Researcher: The target is a MaoC-like protein from Veillonella.

Target sequence: MRDLLALLTDEETLNLPTNCVITKAYFDTQGTDEIVFHGVEYKGNHISVCMSNTSGTLWVNLLQLTRPLQIRETPKVDDSLKRISFTKDEIIQFVEDVNDRNRIHREVPYIVPGLLILEYLWMHMINSNIKVGMSIRFLSPMLANDCVSIESQREGNVLVGALDDMILFKARLYDEHRTN

Starting minibinder: GMTPEEYLALLEETPDDEDDTPFIHLAQELTREHVPSRAERHRLILIAAGDAPREFLRQIRRVLAQ

Computed backbone of the complex, before any changes:
Amino acid sequence: MRDLLALLTDEETLNLPTNCVITKAYFDTQGTDEIVFHGVEYKGNHISVCMSNTSGTLWVNLLQLTRPLQIRETPKVDDSLKRISFTKDEIIQFVEDVNDRNRIHREVPYIVPGLLILEYLWMHMINSNIKVGMSIRFLSPMLANDCVSIESQREGNVLVGALDDMILFKARLYDEHRTN
Amino acid sequence: GMTPEEYLALLEETPDDEDDTPFIHLAQELTREHVPSRAERHRLILIAAGDAPREFLRQIRRVLAQ
């Protein structure tokens, strides 16, 4: 899977601006035998990219920032058995593995990469072999060491990441391929 | 910020059929500004995010009437 996520930073084929944030993504297990870049579309400050390999298909929407992100203070939350958190070191390891040079993941307060959240949810938070894809929308940044509760809704077809009274991301799980 | 009535009017007009992000953001603002209980704010935002906009509106009206 991470080899698919690393295609987003392929400088030979893509050359996307580094001052972007991911607003939404879709992953599907239906892939291709060879690496395929299906296209890049620019619409205002948004960039849509789609690519495939043997691991699957990834579609990403990027928002090119025209001003710095406003970053909240790190809140404290109640203990929860259904939490995810990423340390600075886990974030750095991911961005090194996928060659992501965006400074927001490398400088305090260390914003968690959206694709790291996607990978974690797919690998660890789904419990059914019938799921073939996942979409995710990112509503607010997740920071290093945030303890985000994962709430399963709609019989496990929706996963919501919440930090206190704030929704950070929302994912939907699919039984049917949406790559065609 | 806006009054509860102004938020509710905007929420009624906000599309939620394909992308409910604007709806969720408005719901978060309303609950943060006008619902003092931390536990109620957490409960309400999960309803707003759970593909249940009519249930959120029903619940938030009930809470605000108290």

Modeller: All structures here, and all gains or losses in binding, are computed rather than measured.

Researcher: In the first round, how would the binder mutations R32E/R38G/A49K change the interaction with the target?

Modeller: They are predicted to weaken it greatly, so the start remains the current lead. Binder R32 and R38 form salt bridges with target D165 and D164 respectively, while binder A49 nestles against target V160 and I167. The variant has no reliable placement. Reversing a charge, deleting another and crowding a hydrophobic spot could each hurt, but their effects can't be separated.

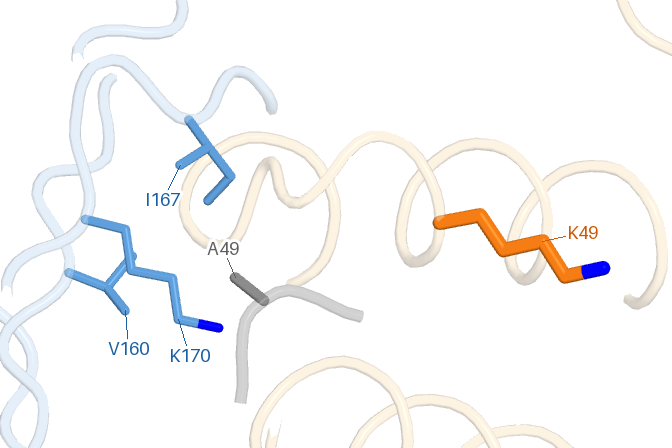
A49K near target V160, I167 and K170, with the variant laid onto the earlier pose, the old side chain gray, the new one orange and target residues blue. Each close-up shows one of several predicted models, with close polar atoms joined by dashes; only those that persist from model to model count as bonds in the text.

Researcher: Briefly describe the binding consequence of A49Y.

Modeller: A steep predicted decline. The alanine, in helix 3, touches target V160 and I167 while its backbone hydrogen-bonds to target K170. With tyrosine, no dependable complex emerges. The helix probably lies too close to the target here to admit a ring.

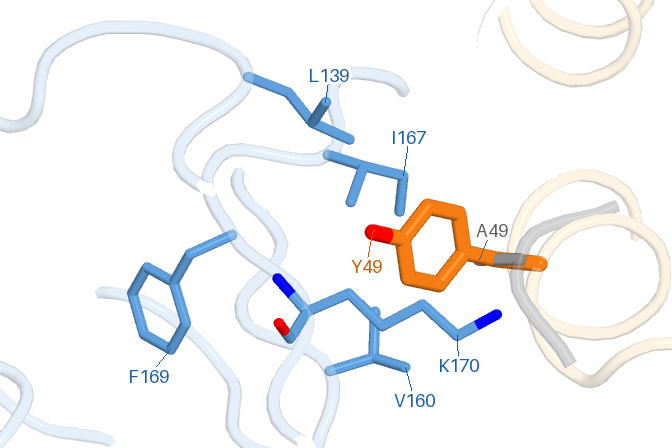
A49Y among target L139, V160, I167, F169 and K170.

Researcher: Does D51W favour binding or disfavour it?

Modeller: It disfavours it, according to the prediction. This loop aspartate pairs with target K170 and R172, and its backbone hydrogen-bonds to target R154. The tryptophan variant's position is uncertain, but a bulky neutral group cannot replace those salt bridges, which likely explains the loss.

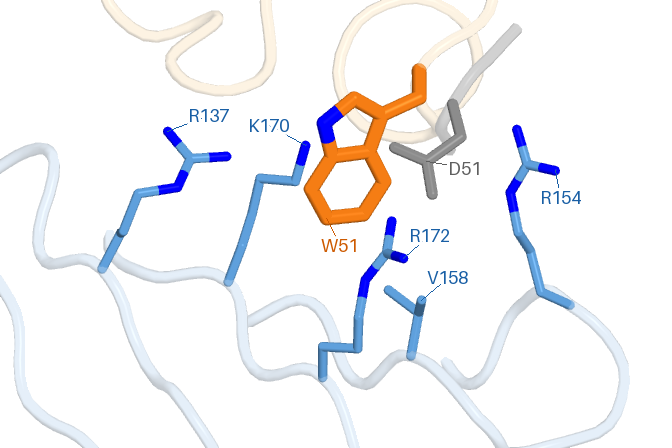
D51W beside target R154, K170 and R172.

Researcher: What does D20F do to affinity for the target?

Modeller: It reduces predicted affinity. Binder D20, in the loop before helix 2, bridges target R137 and K170, whereas phenylalanine only grazes target K170 and R172. Binder E18 and D19 pick up contacts, apparently too little to make up for removing an acid from this basic patch.

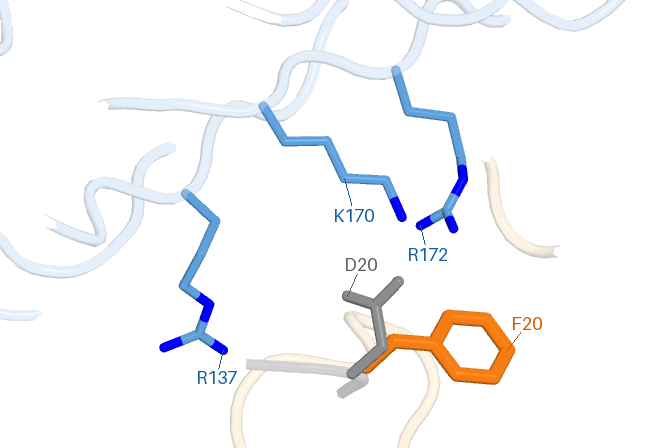
D20F with target R137, K170 and R172.

Researcher: How would R62E change the interaction?

Modeller: It is predicted to strengthen it, and this variant becomes the current lead. Neither residue at this helix 4 position keeps a steady contact with the target. Elsewhere, binder D20 gains a salt bridge to target R172, and binder L46 loses its backbone hydrogen bond to target Q153. A longer-range charge effect is possible, but the contacts give no clear explanation.

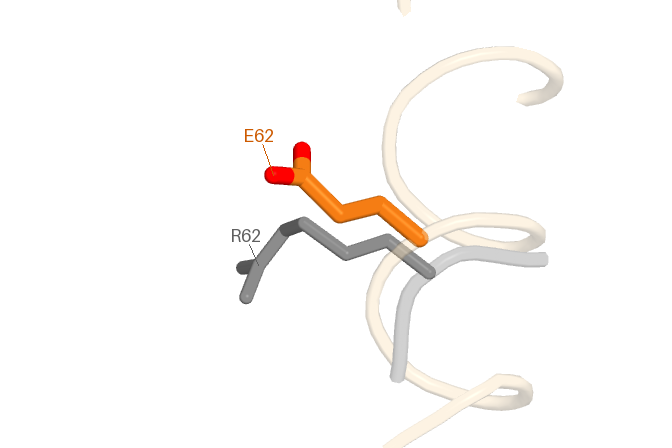
R62E, with no target residue near enough to draw.

Researcher: Sum up the binding consequence of G50D on that new lead.

Modeller: A computed decline. The glycine, just after helix 3, hydrogen-bonds through its backbone to target R154. Aspartate keeps that bond, adds a salt bridge to the same arginine and rests against target Q153. Binder R38 and L46 also gain hydrogen bonds, though binder D20 loses target R172. The added contacts don't account for a decline; perhaps the loop needs glycine's backbone freedom.

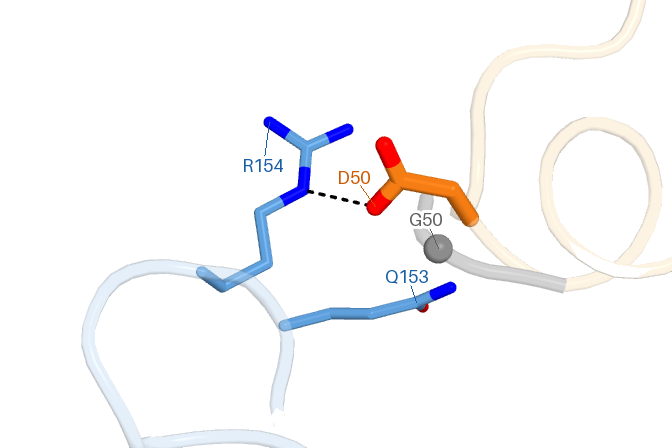
G50D next to target Q153 and R154.

Researcher: Does D20W/T21D/Q28S favour binding or disfavour it?

Modeller: It strongly disfavours it in the model. In the current lead, binder D20 pairs with target R137, K170 and R172. On helix 2, binder T21 hydrogen-bonds to target R137 and touches target L139, while binder Q28 reaches the backbone of target I167. The variant can't be placed with confidence. Losing the acid may matter, as D20F suggests, but so may a charge beside leucine or a serine too short to reach.

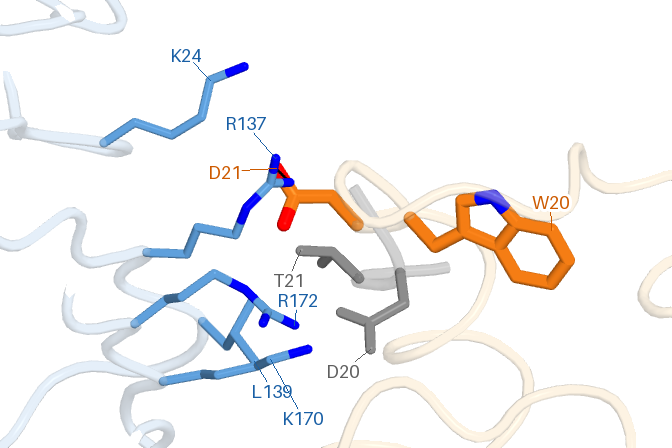
D20W/T21D near target K24, R137, L139, K170 and R172.

Researcher: What does H42R do to affinity?

Modeller: It raises predicted affinity greatly, and joins R62E in the current lead. The histidine, in helix 3, only hydrogen-bonds to the backbone of target D164. Arginine retains that bond, lies against the same residue, forms salt bridges with target D78 and E151, and hydrogen-bonds to target S149. Its length and positive charge seem well matched to this acidic cluster. Binder H25, R38 and R41 also gain packing contacts.

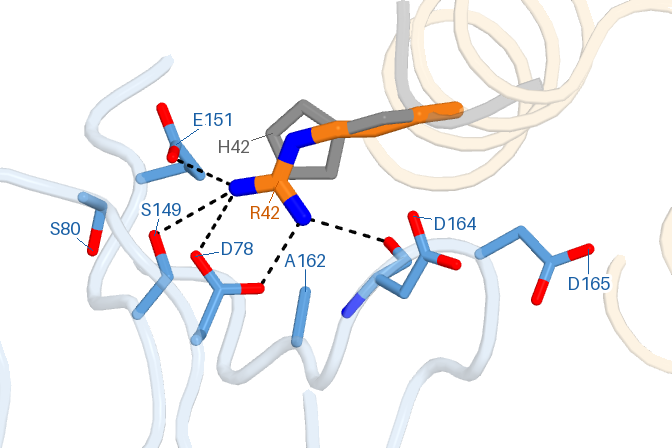
H42R among target D78, S149, E151 and D164.

Researcher: How would R41H change the interaction?

Modeller: It is expected to weaken it severely. Binder R41, also in helix 3, lies against target D165 and forms a salt bridge with it. With histidine, no trustworthy binding arrangement appears. Being shorter and mostly uncharged, it probably cannot maintain that pairing.

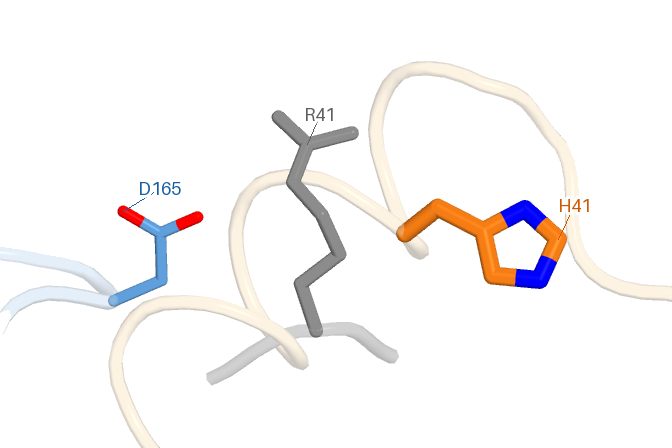
R41H by target D165, with the variant laid onto the earlier pose.

Researcher: What is the binding consequence of D19P?

Modeller: A large predicted decline. This loop aspartate bridges target K24 and R137, while proline merely brushes the arginine. Binder E18 loses its links to target R172 and R178, and binder T21 comes away from target L139. Binder M2 gains contacts around target P68, without rescuing the design. Proline's rigid backbone may distort the acidic loop.

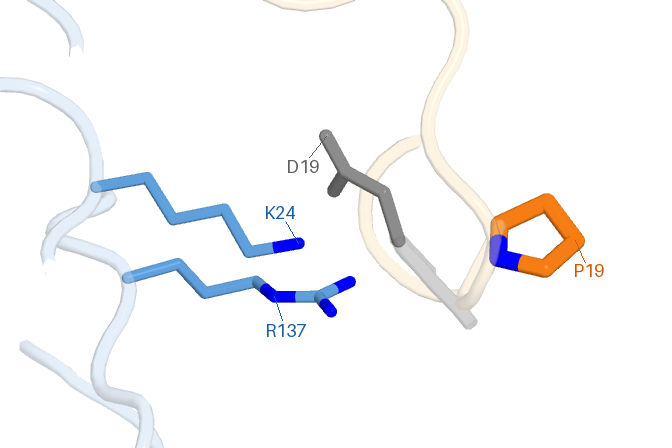
D19P with target K24 and R137.

Researcher: Does P22R/H25Y/I45V favour binding or disfavour it?

Modeller: It favours it in the prediction, so all three enter the current lead. Binder position 22, in helix 2, has no lasting target contact before or after. Further along, tyrosine keeps the histidine's packing against target L139 and adds a hydrogen bond to its backbone. In helix 3, valine touches target D165 and I167 as isoleucine does. The added bond may help, but no single mutation can be credited.

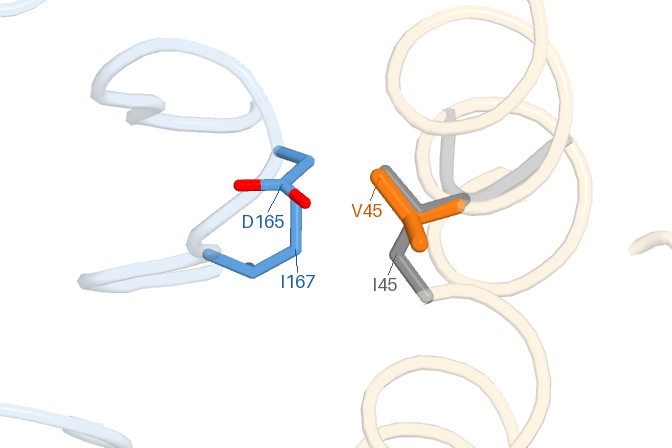
I45V against target D165 and I167.

Researcher: What does the reversion R42H do to affinity?

Modeller: It sharply reduces modelled affinity. The arginine engages target D78, S149, E151 and D164, and with histidine back the binder has no convincing placement. This mirrors H42R and suggests that the three newly adopted mutations can't stand in for that network.

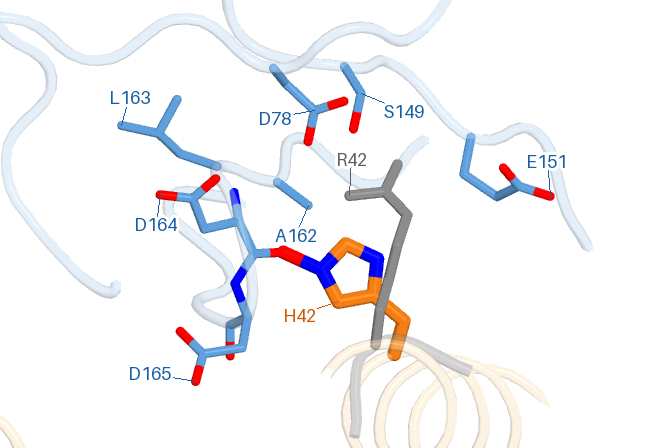
R42H near target D78, S149, E151 and D164.

Researcher: How would I24W change the interaction?

Modeller: It would weaken it greatly, by the prediction. The isoleucine, in helix 2, sits on target L139 and I167. Tryptophan touches both and extends to target K170. Despite some gains elsewhere, binder D20 loses its salt bridges to target K170 and R172, and binder R32 loses its bridge to target D165. The large ring plausibly disturbs the charge pairs around this hydrophobic patch.

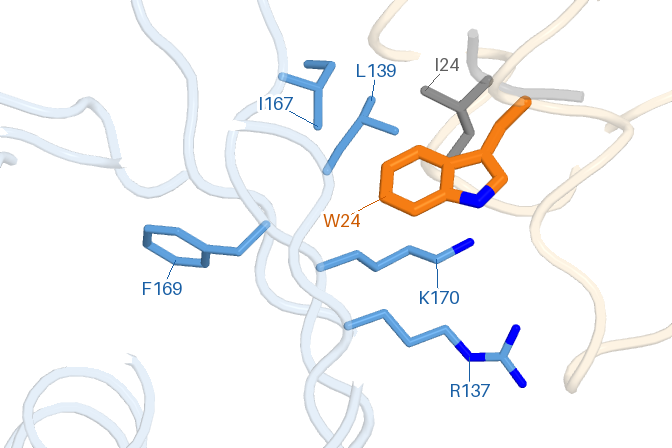
I24W beside target L139, I167 and K170.

Researcher: Describe the binding consequence of E18D or two.

Modeller: None predicted, so the current lead keeps E18. Either acid at this loop position forms a salt bridge with target R178 and uses its backbone to hydrogen-bond to target R137 and R172. The shorter side chain seems to reach well enough.

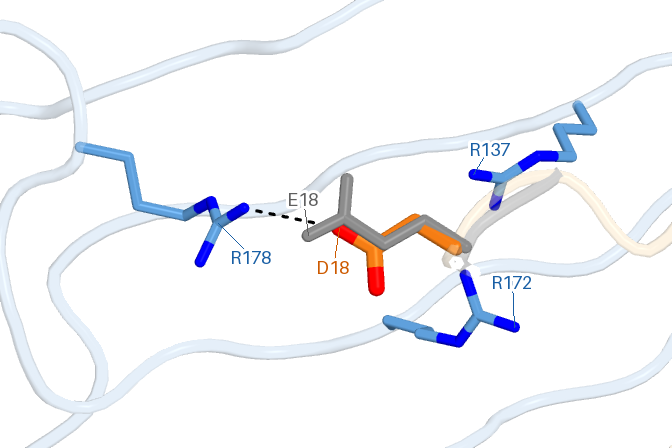
E18D with target R137, R172 and R178.

Researcher: Does L46F favour binding or disfavour it?

Modeller: Neither, it seems from the prediction, and leucine stays. From helix 3 it touches target E151. Phenylalanine also reaches target V160 and A162 and gains a backbone hydrogen bond to target Q153. However, binder R42 loses its salt bridge to target E151, and binder D51 its packing against target R154. The gains and losses may cancel.

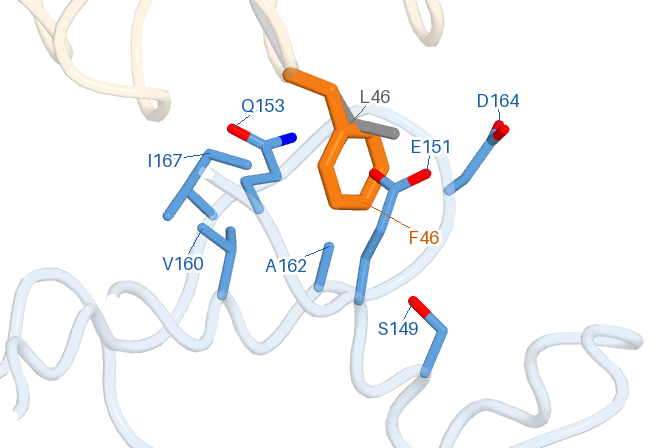
L46F among target E151, Q153, V160 and A162.

Researcher: What does D19Y do to affinity?

Modeller: It leaves predicted affinity about the same and isn't kept. The aspartate pairs with target K24, whereas tyrosine finds no stable partner. Binder E18 loses its bonds to target R137, R172 and R178, while binder T21 gains contact with target R137. Since these losses are tolerated, the harm from D19P more likely reflects proline's backbone than the missing charge, although that round starts from an earlier lead.

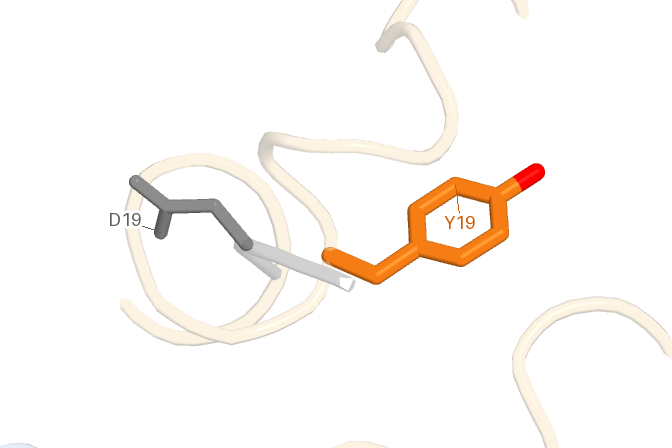
D19Y, with the old binder laid onto the new pose and no target residue near enough to draw.

Researcher: How would R42A change the interaction?

Modeller: It is predicted to weaken it drastically. Alanine can supply neither the arginine's salt bridges to target D78 and E151 nor its hydrogen bond to target S149, and the variant has no well-defined bound position. As with histidine, the likely shortfall is reach and charge.

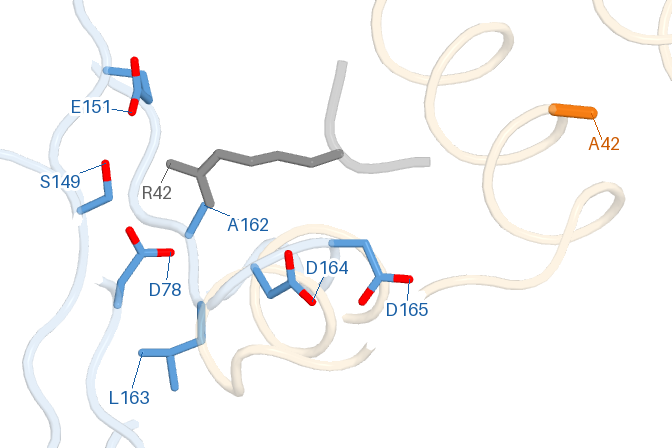
R42A near target D78, S149, E151 and D164, with the variant laid onto the earlier pose.

Researcher: Which design is best overall?

Modeller: The one carrying P22R/H25Y/H42R/I45V/R62E. It is predicted to bind far better than the start, and its interface is modelled with confidence.

Final sequence: GMTPEEYLALLEETPDDEDDTRFIYLAQELTREHVPSRAERRRLVLIAAGDAPREFLRQIREVLAQ

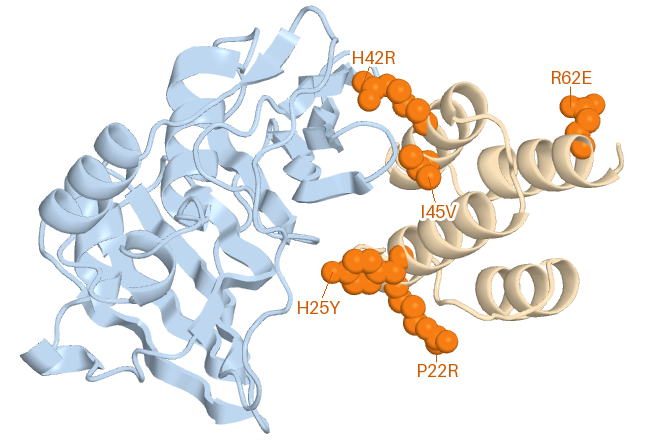
The whole final complex, with the target pale blue, the binder pale orange and side chains that differ from the start as orange spheres.

Researcher: What does this target want from a binder?

Modeller: The predictions favour matching two oppositely charged patches around a hydrophobic centre. The target's acidic side calls for arginines, most clearly binder R42 facing target D78 and E151, and binder R41 facing target D165. Binder R32 and R38 also pair with acids there, though neither is tested alone. The basic side, target R137, K170 and R172, calls for acids at binder positions 20 and 51.

Between them, target L139, V160 and I167 suit modest side chains such as binder I24, V45 and A49, with binder Y25 and Q28 hydrogen-bonding to the target's backbone. Away from the interface, the predictions prefer glutamate to arginine at binder position 62. The binder tolerates E18D, D19Y and L46F without gain.

The predictions argue against large rings at binder positions 24 and 49, aromatics in place of the acids at 20 and 51, proline at 19, aspartate at 50, and shorter, neutral replacements at 41 and 42. Extra contacts alone don't promise better predicted binding, especially when existing salt bridges are lost along the way.